Side-chain swaps in a nanobody against molybdopterin synthase

The target is the catalytic subunit of a bacterial molybdopterin synthase.

Target sequence: MMIRITNEIIPIDAVLASTQDEGAGGHVHFIGTIRQEDAIEGIEYQTYLPLAQKQMESVAKEAKKKWSLKKVSVVHRVGWVPVGDAAVVIAVSGVHRKEAFAACEFMINRIKEIVPIWKEGGVKCCHHH

Starting nanobody (VHH), numbered sequentially along the chain: QVQLVESGGGLVQAGGSLRLSCAASGYTSDKYYMGWYRQAPGKERELVAGIIWLTGVTYYADSVKGRFTISRDNAKNTVYLQMNSLKPEDTAVYYCAAHRLGDGGRSYWGQGTQVTVSS

A model of the two together, with the target as the first chain:
């Protein structure tokens, strides 16, 4: 179970691999990326890390229990996230596909409701590393 | 457009209490993290207390735990900061912020209210 908030590029393959389980026949992943919009080149994400970590752990534990999942992982990137990069990656594994789909959808929706990760006021434009 | 109006600041002697209020208008969602921040002269702005509007879950900076309490009133769209056992080092401009979570996220800030704690 990998539940992480990071300033670095999300290691997508590692997140997906972290939910491998011989008893799991259903794997569902969500990858939220920064879309190209108008003149933006990325999004600056802010967070209050201690609370955000605790809330993400709570969401993952609730999902795992409610759908009796095998493994659950979520990584959210904060700081500057360029267009095209992943801001959040969720991986769930369950015995069958129905619970894996339901749990993954629950997790992304709940994260967007109660995990204090937000976009900083102004959108940075034309800033390259 | 969210608008935040702070009130309740002022001058108080050490050991005293103040209650700050942050009235919000223009909400179109209940998915906010509401925070009280402060900035003392020569220091950077810091988060003092926060509350997840949807659930009421709170968080506090170590420097204010046990002395400050953040709360909300859903009917009035208002967030409060009860400040007890005030110390001179609590002297700062206090800002209310609303951080919209999820899609379409954006932060809104109040104008600030001065709190001065004298010995």
């Amino acid at each position: 179970m990998m539940i992480r908030i990071t300033n670095e590029i999300i290691p997508i393959d590692a997140v997906l691999a972290s939910t491998q389980d011989e008893g799991a026949g259903g794997h569902v992943h969500f990858i939220g990326t920064i879309r190209q919009e108008d003149a933006i080149e990325g999004i600056e994400y802010q967070t209050y890390l201690p609370l955000a970590q605790k809330q993400m752990e709570s969401v993952a534990k609730e999902a795992k229990k409610k759908w009796s999942l095998k493994k659950v992982s979520v990584v959210h990137r904060v700081g500057w996230v360029p267009v095209g990069d992943a801001a959040v990656v969720i991986a769930v594994s369950g015995v069958h596909r129905k619970e894996a789909f339901a749990a993954c959808e629950f997790m992304i929706n709940r994260i967007k409701e109660i995990v204090p990760i937000w976009k900083e006021g102004g959108v940075k434009c034309c800033h390259h590393h | 457009q969210v608008q935040l109006v702070e009130s309740g600041g002022g001058l108080v002697q050490a050991g005293g209490s103040l209650r700050l209020s942050c009235a919000a208008s223009g909400y179109t969602s209940d998915k906010y993290y509401m925070g009280w921040y402060r900035q003392a002269p020569g220091k950077e702005r810091e988060l003092v207390a926060g509350i997840i509007w949807l659930t009421g879950v709170t968080y506090y900076a170590d420097s204010v735990k046990g002395r400050f309490t953040i709360s909300r009133d859903n009917a009035k769209n208002t967030v409060y900061l009860q400040m007890n056992s005030l110390k001179p080092e609590d002297t700062a401009v206090y800002y209310c912020a609303a951080h919209r979570l999820g899609d379409g996220g954006r932060s809104y800030w109040g104008q600030g209210t001065q709190v001065t704690v004298s010995s």

All structures and effects on binding described here are computed, and none has been measured.

The first design carries K31H in the binder's CDR1, where the lysine rests against target E113. The swap is predicted to be tolerated, with no gain, and the starting design stays. Histidine keeps the same contact, which suggests that a full positive charge matters little here.

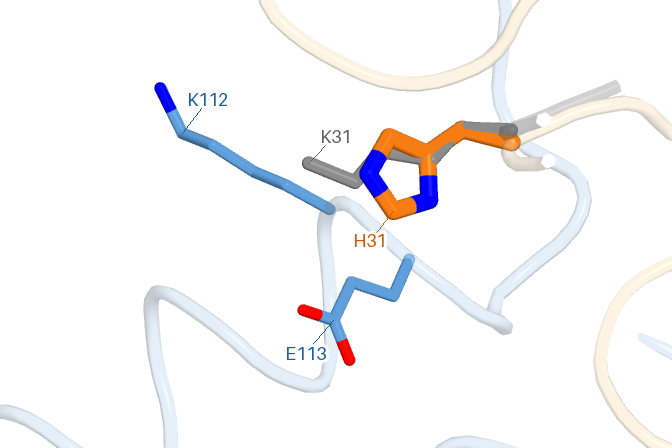
K31H beside target K112 and E113, with the old side chain in gray, the new one in orange and target residues in blue. Each close-up shows one of several predicted models, with close polar atoms joined by dashes; some don't hold up in repeat predictions, and the text doesn't count them.

H99I/G104D alters CDR3, where H99 lies against target W118 and hydrogen-bonds to it, while G104 has no steady partner. Predicted affinity falls sharply, and the swaps are dropped. No reliable binding position emerges. Isoleucine cannot supply the histidine's hydrogen bond, but replacing a flexible glycine could also disturb the loop.

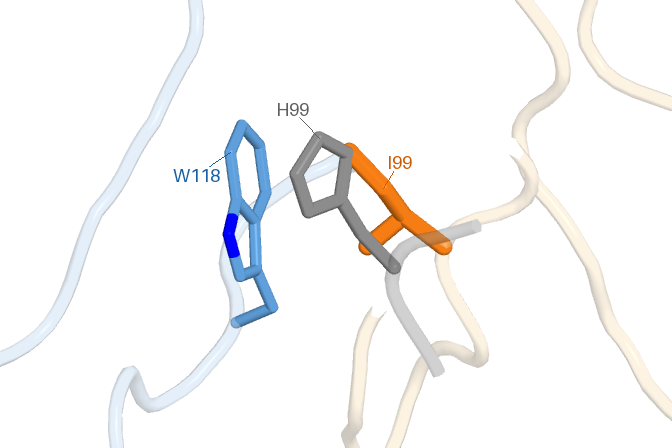
H99I with target W118.

I52L/H99P replaces the same W118-bound histidine along with CDR2 residue I52, which contacts target L51, Q55 and I114. The pair is predicted to be severely damaging and is discarded. Again the binder cannot be placed with confidence. Losing H99 is a plausible shared cause, although neither design tests that alone.

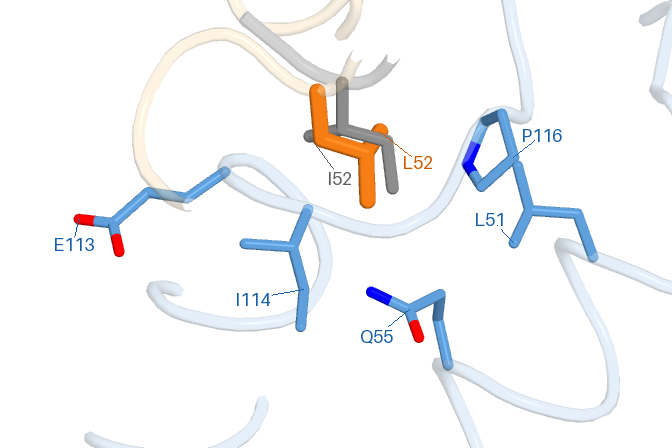
I52L among target L51, Q55, E113, I114 and P116.

D103L/R106K changes two charged CDR3 residues: D103 forms a salt bridge with target K112, and R106 grazes target K119. The design comes out behind in the prediction and is set aside. L103 meets different target residues, G32, Y45 and V88, with a backbone hydrogen bond to Y45, while K106 remains marginal. The altered pose suggests that a hydrophobic residue at 103 is poorly suited to sitting beside K112.

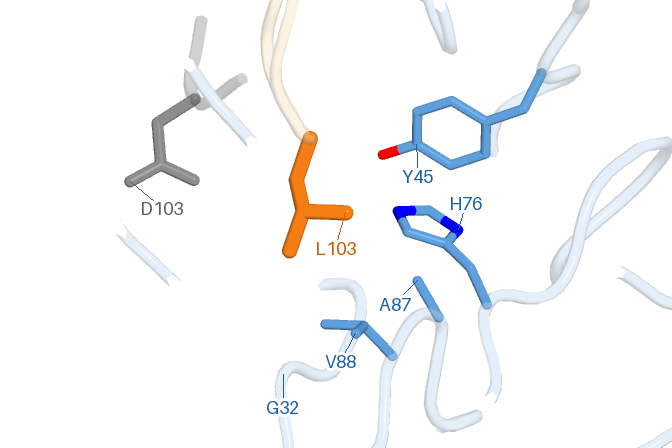
D103L, with the old binder laid onto the new pose, near target G32, Y45, H76, A87 and V88.

Y33V shrinks a CDR1 tyrosine that lies against target L51, P116 and W118. The swap is predicted to be advantageous and gives the best design so far. Valine keeps P116 and W118 and trades L51 for target Y48. This largely nonpolar patch may prefer a side chain without a hydroxyl, a group that is costly to bury unpaired.

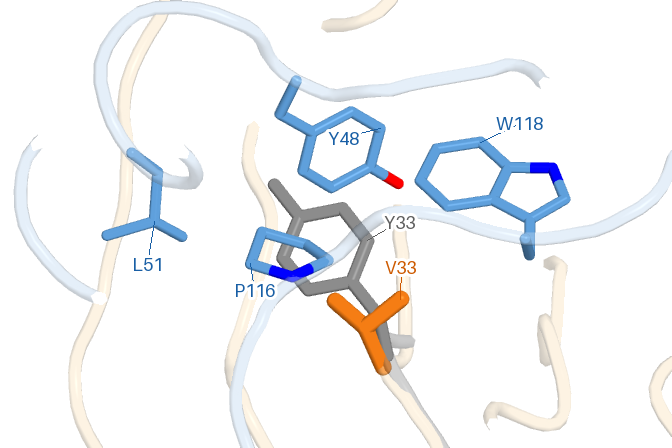
Y33V among target Y48, L51, P116 and W118.

With V33 in place, K31R/V57T changes the binder's lysine at target E113 and a CDR2 valine that skims target L51 and Q55. Predicted affinity is about level, and neither swap is kept. R31 only brushes target K112, and T57 has faint contact with L51, K54 and Q55, consistent with both positions being peripheral.

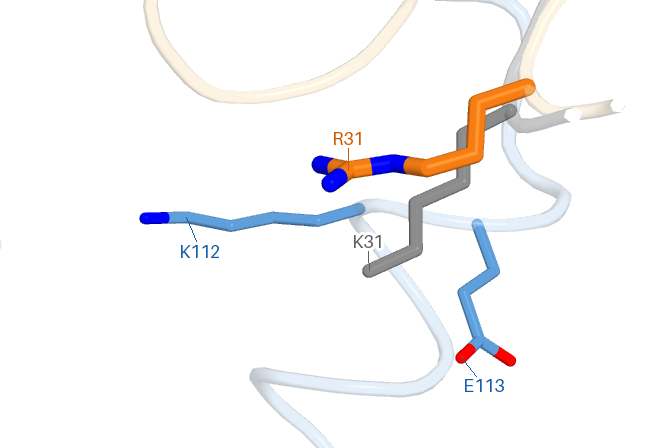
K31R near target K112 and E113.

R100E reverses the charge of a CDR3 residue that hardly reaches target W118. The swap is computed to be neutral and is not adopted. Glutamate is just as loosely engaged, which probably explains why the sign of the charge matters so little.

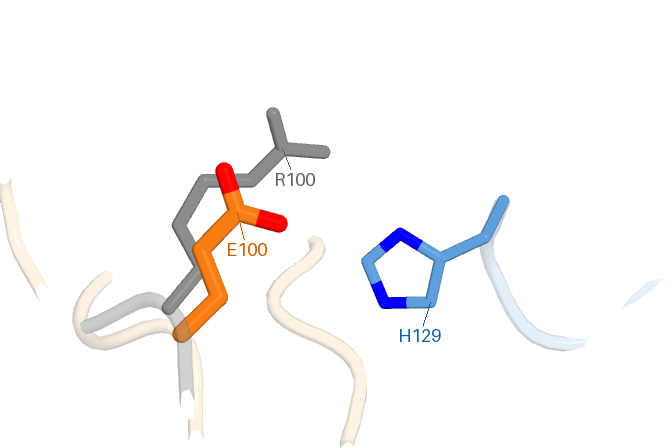
R100E with target H129.

D103N removes the charge from the binder's salt bridge to target K112. It is predicted to be tolerated, leaving the best design so far unchanged. Asparagine retains only a glancing contact with K112, while binder H99 gains a hydrogen bond to target Y48. Either the salt bridge contributes little or the new bond offsets its loss.

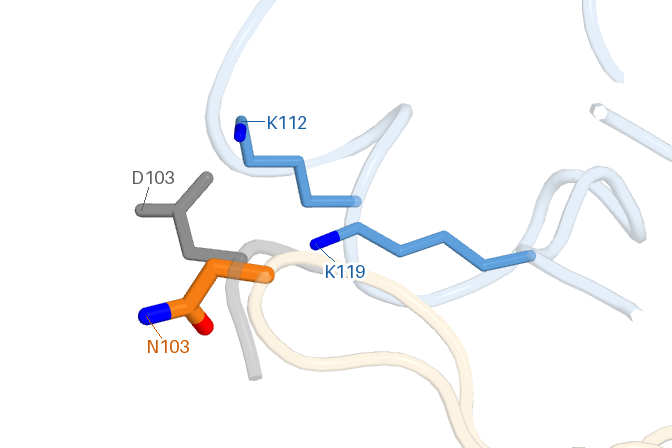
D103N near target K112 and K119.

I52T/Y59F alters two CDR2 residues: I52, against target L51, Q55 and I114, and Y59, now against target P50 and L51. The design is predicted to bind worse and is dropped. T52 scarcely reaches L51 and I114, whereas F59 keeps its partners and adds Y48. Binder V57 settles onto L51, and binder L54 leaves target E113. A smaller, polar residue at 52 probably covers the nonpolar surface less well, though the swaps are not separated.

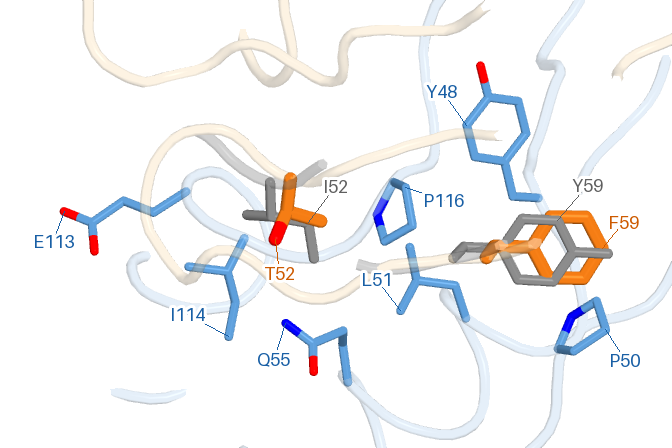
I52T/Y59F with target residues including Y48, P50, L51, Q55 and I114.

Y59S/R106G removes two large binder side chains, the tyrosine on target P50 and L51 and the arginine at the edge of target K119. Predicted affinity rises, and both swaps join V33 in the best design so far. S59 contacts L51, and G106 forms a backbone-to-backbone hydrogen bond with K119. Binder I52 gains target P116 and V57 gains target K54 and Q55, while L54 loses E113. Glycine may let CDR3 pair with the target strand, and serine may ease crowding, so either could be responsible.

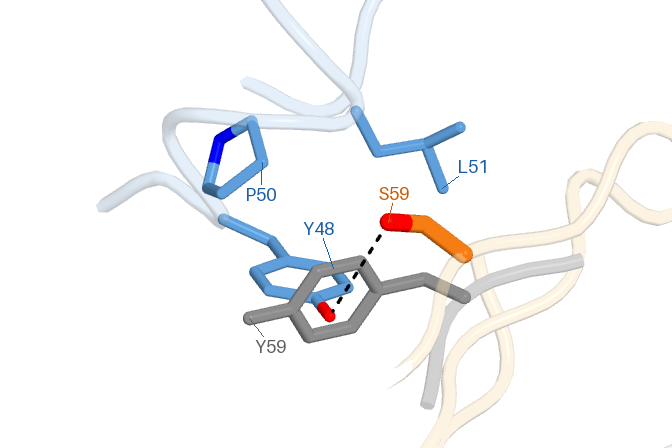
Y59S beside target Y48, P50 and L51.

S107V replaces a CDR3 serine that hydrogen-bonds to target W118 and E120. The swap is computed to be strongly unfavorable, so serine stays. Valine only grazes W118, and the backbone bond between binder G106 and target K119 also disappears. The serine hydroxyl appears to hold this stretch of the loop against the target strand.

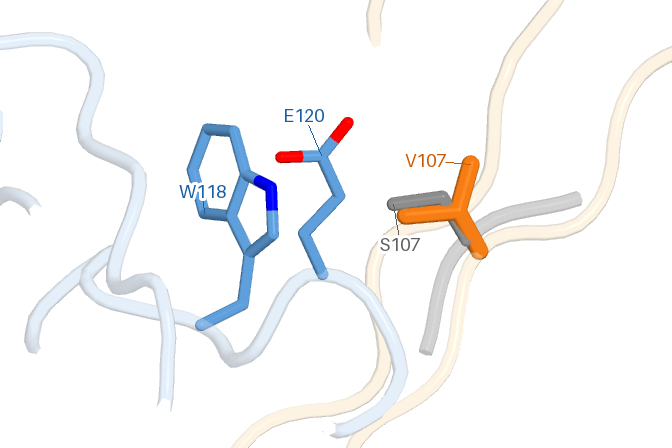
S107V with target W118 and E120.

G50Y/S59F places two aromatic rings in CDR2, where G50 lies just within reach of target Y48 and L51, and S59 touches L51. Predicted affinity falls, and the pair is rejected. Both rings contact Y48 and L51, F59 adds P50, and binder L54 regains E113. However, binder I52 and V57 lose target Q55, and V57 also loses K54. The added bulk may displace CDR2 from the target helix.

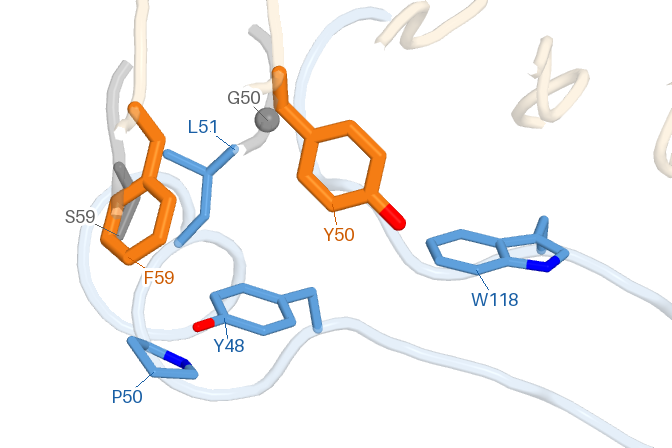
G50Y/S59F among target Y48, P50, L51 and W118.

V33F/R100E enlarges the binder valine that now touches target P116 and W118, and repeats the charge reversal at the fringe of W118. The design comes out ahead in the prediction and becomes the best design so far. F33 spans target Y48, L51, P116 and W118, while E100 stays marginal. Binder L54 regains E113, I52 loses Q55, and V57 loses K54 and Q55. Because R100E alone is neutral in an earlier background, F33 is the likelier cause, perhaps by filling the patch without tyrosine's hydroxyl. The same CDR2 contacts are lost with G50Y/S59F, so their loss alone cannot explain that result.

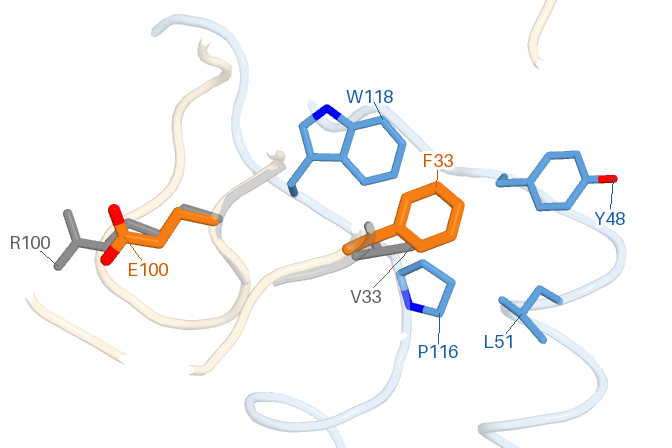
V33F/R100E with target Y48, L51, P116 and W118.

H99D/S107H changes two binder residues that hydrogen-bond to target W118, with S107 also bonding to E120. The design is predicted to bind far worse and is not kept. Both new residues touch W118 without hydrogen-bonding to it. H107 bonds to the backbone of target K119, but G106 no longer does. Mere contact with W118 seems a poor substitute for the original polar network.

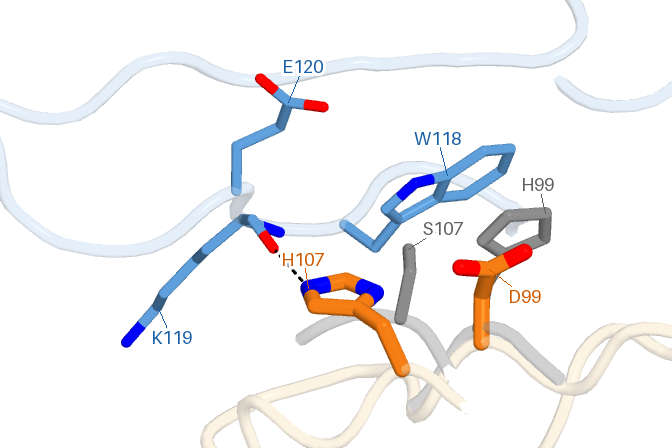
H99D/S107H near target W118, K119 and E120.

S59Y/D103N changes binder S59, which now hydrogen-bonds to target Y48 and touches L51, and binder D103, which has a salt bridge to target K112 and a backbone bond to K119. The pair is computed to be unfavorable and is dropped. Y59 keeps the serine's contacts and N103 exchanges the salt bridge for a hydrogen bond, while binder F33 loses Y48. The earlier tolerance of D103N points toward crowding by the tyrosine, although the salt bridge may matter more in this background.

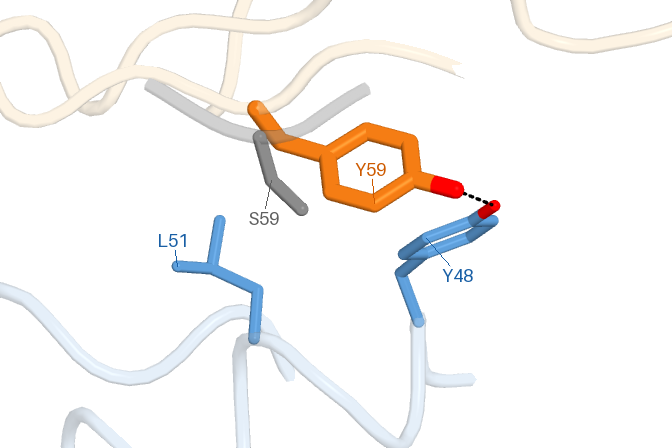
S59Y beside target Y48 and L51.

The best design overall is Y33F/Y59S/R100E/R106G. It is predicted to bind far better than the starting nanobody, and its interface is modelled with confidence.

Final sequence: QVQLVESGGGLVQAGGSLRLSCAASGYTSDKYFMGWYRQAPGKERELVAGIIWLTGVTSYADSVKGRFTISRDNAKNTVYLQMNSLKPEDTAVYYCAAHELGDGGGSYWGQGTQVTVSS

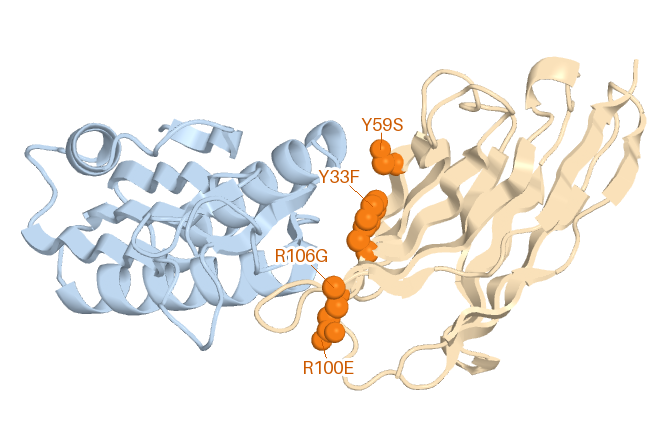
The whole final complex, with the target in pale blue, the binder in pale orange and side chains that differ from the start as orange spheres.

The predictions favor a binder that covers the target's Y48, L51, I114, P116 and W118 with nonpolar side chains: phenylalanine at 33, isoleucine at 52 and leucine at 101, the last of these never varied. They also favor hydrogen bonds from CDR3 to the target strand running from W118 to E120, made by histidine at 99, the backbone of glycine at 106 and serine at 107. Of those three, only the serine is supported by a single swap. A small residue at binder position 59 and a polar one at 103, facing target K112, appear suitable, while positions 31 and 100 accept the changes tried.

The predictions disfavor removing the hydroxyl at binder position 107. On the evidence of paired swaps, they also argue against replacing H99 or I52, placing leucine at 103, and adding aromatic bulk at 50 and 59.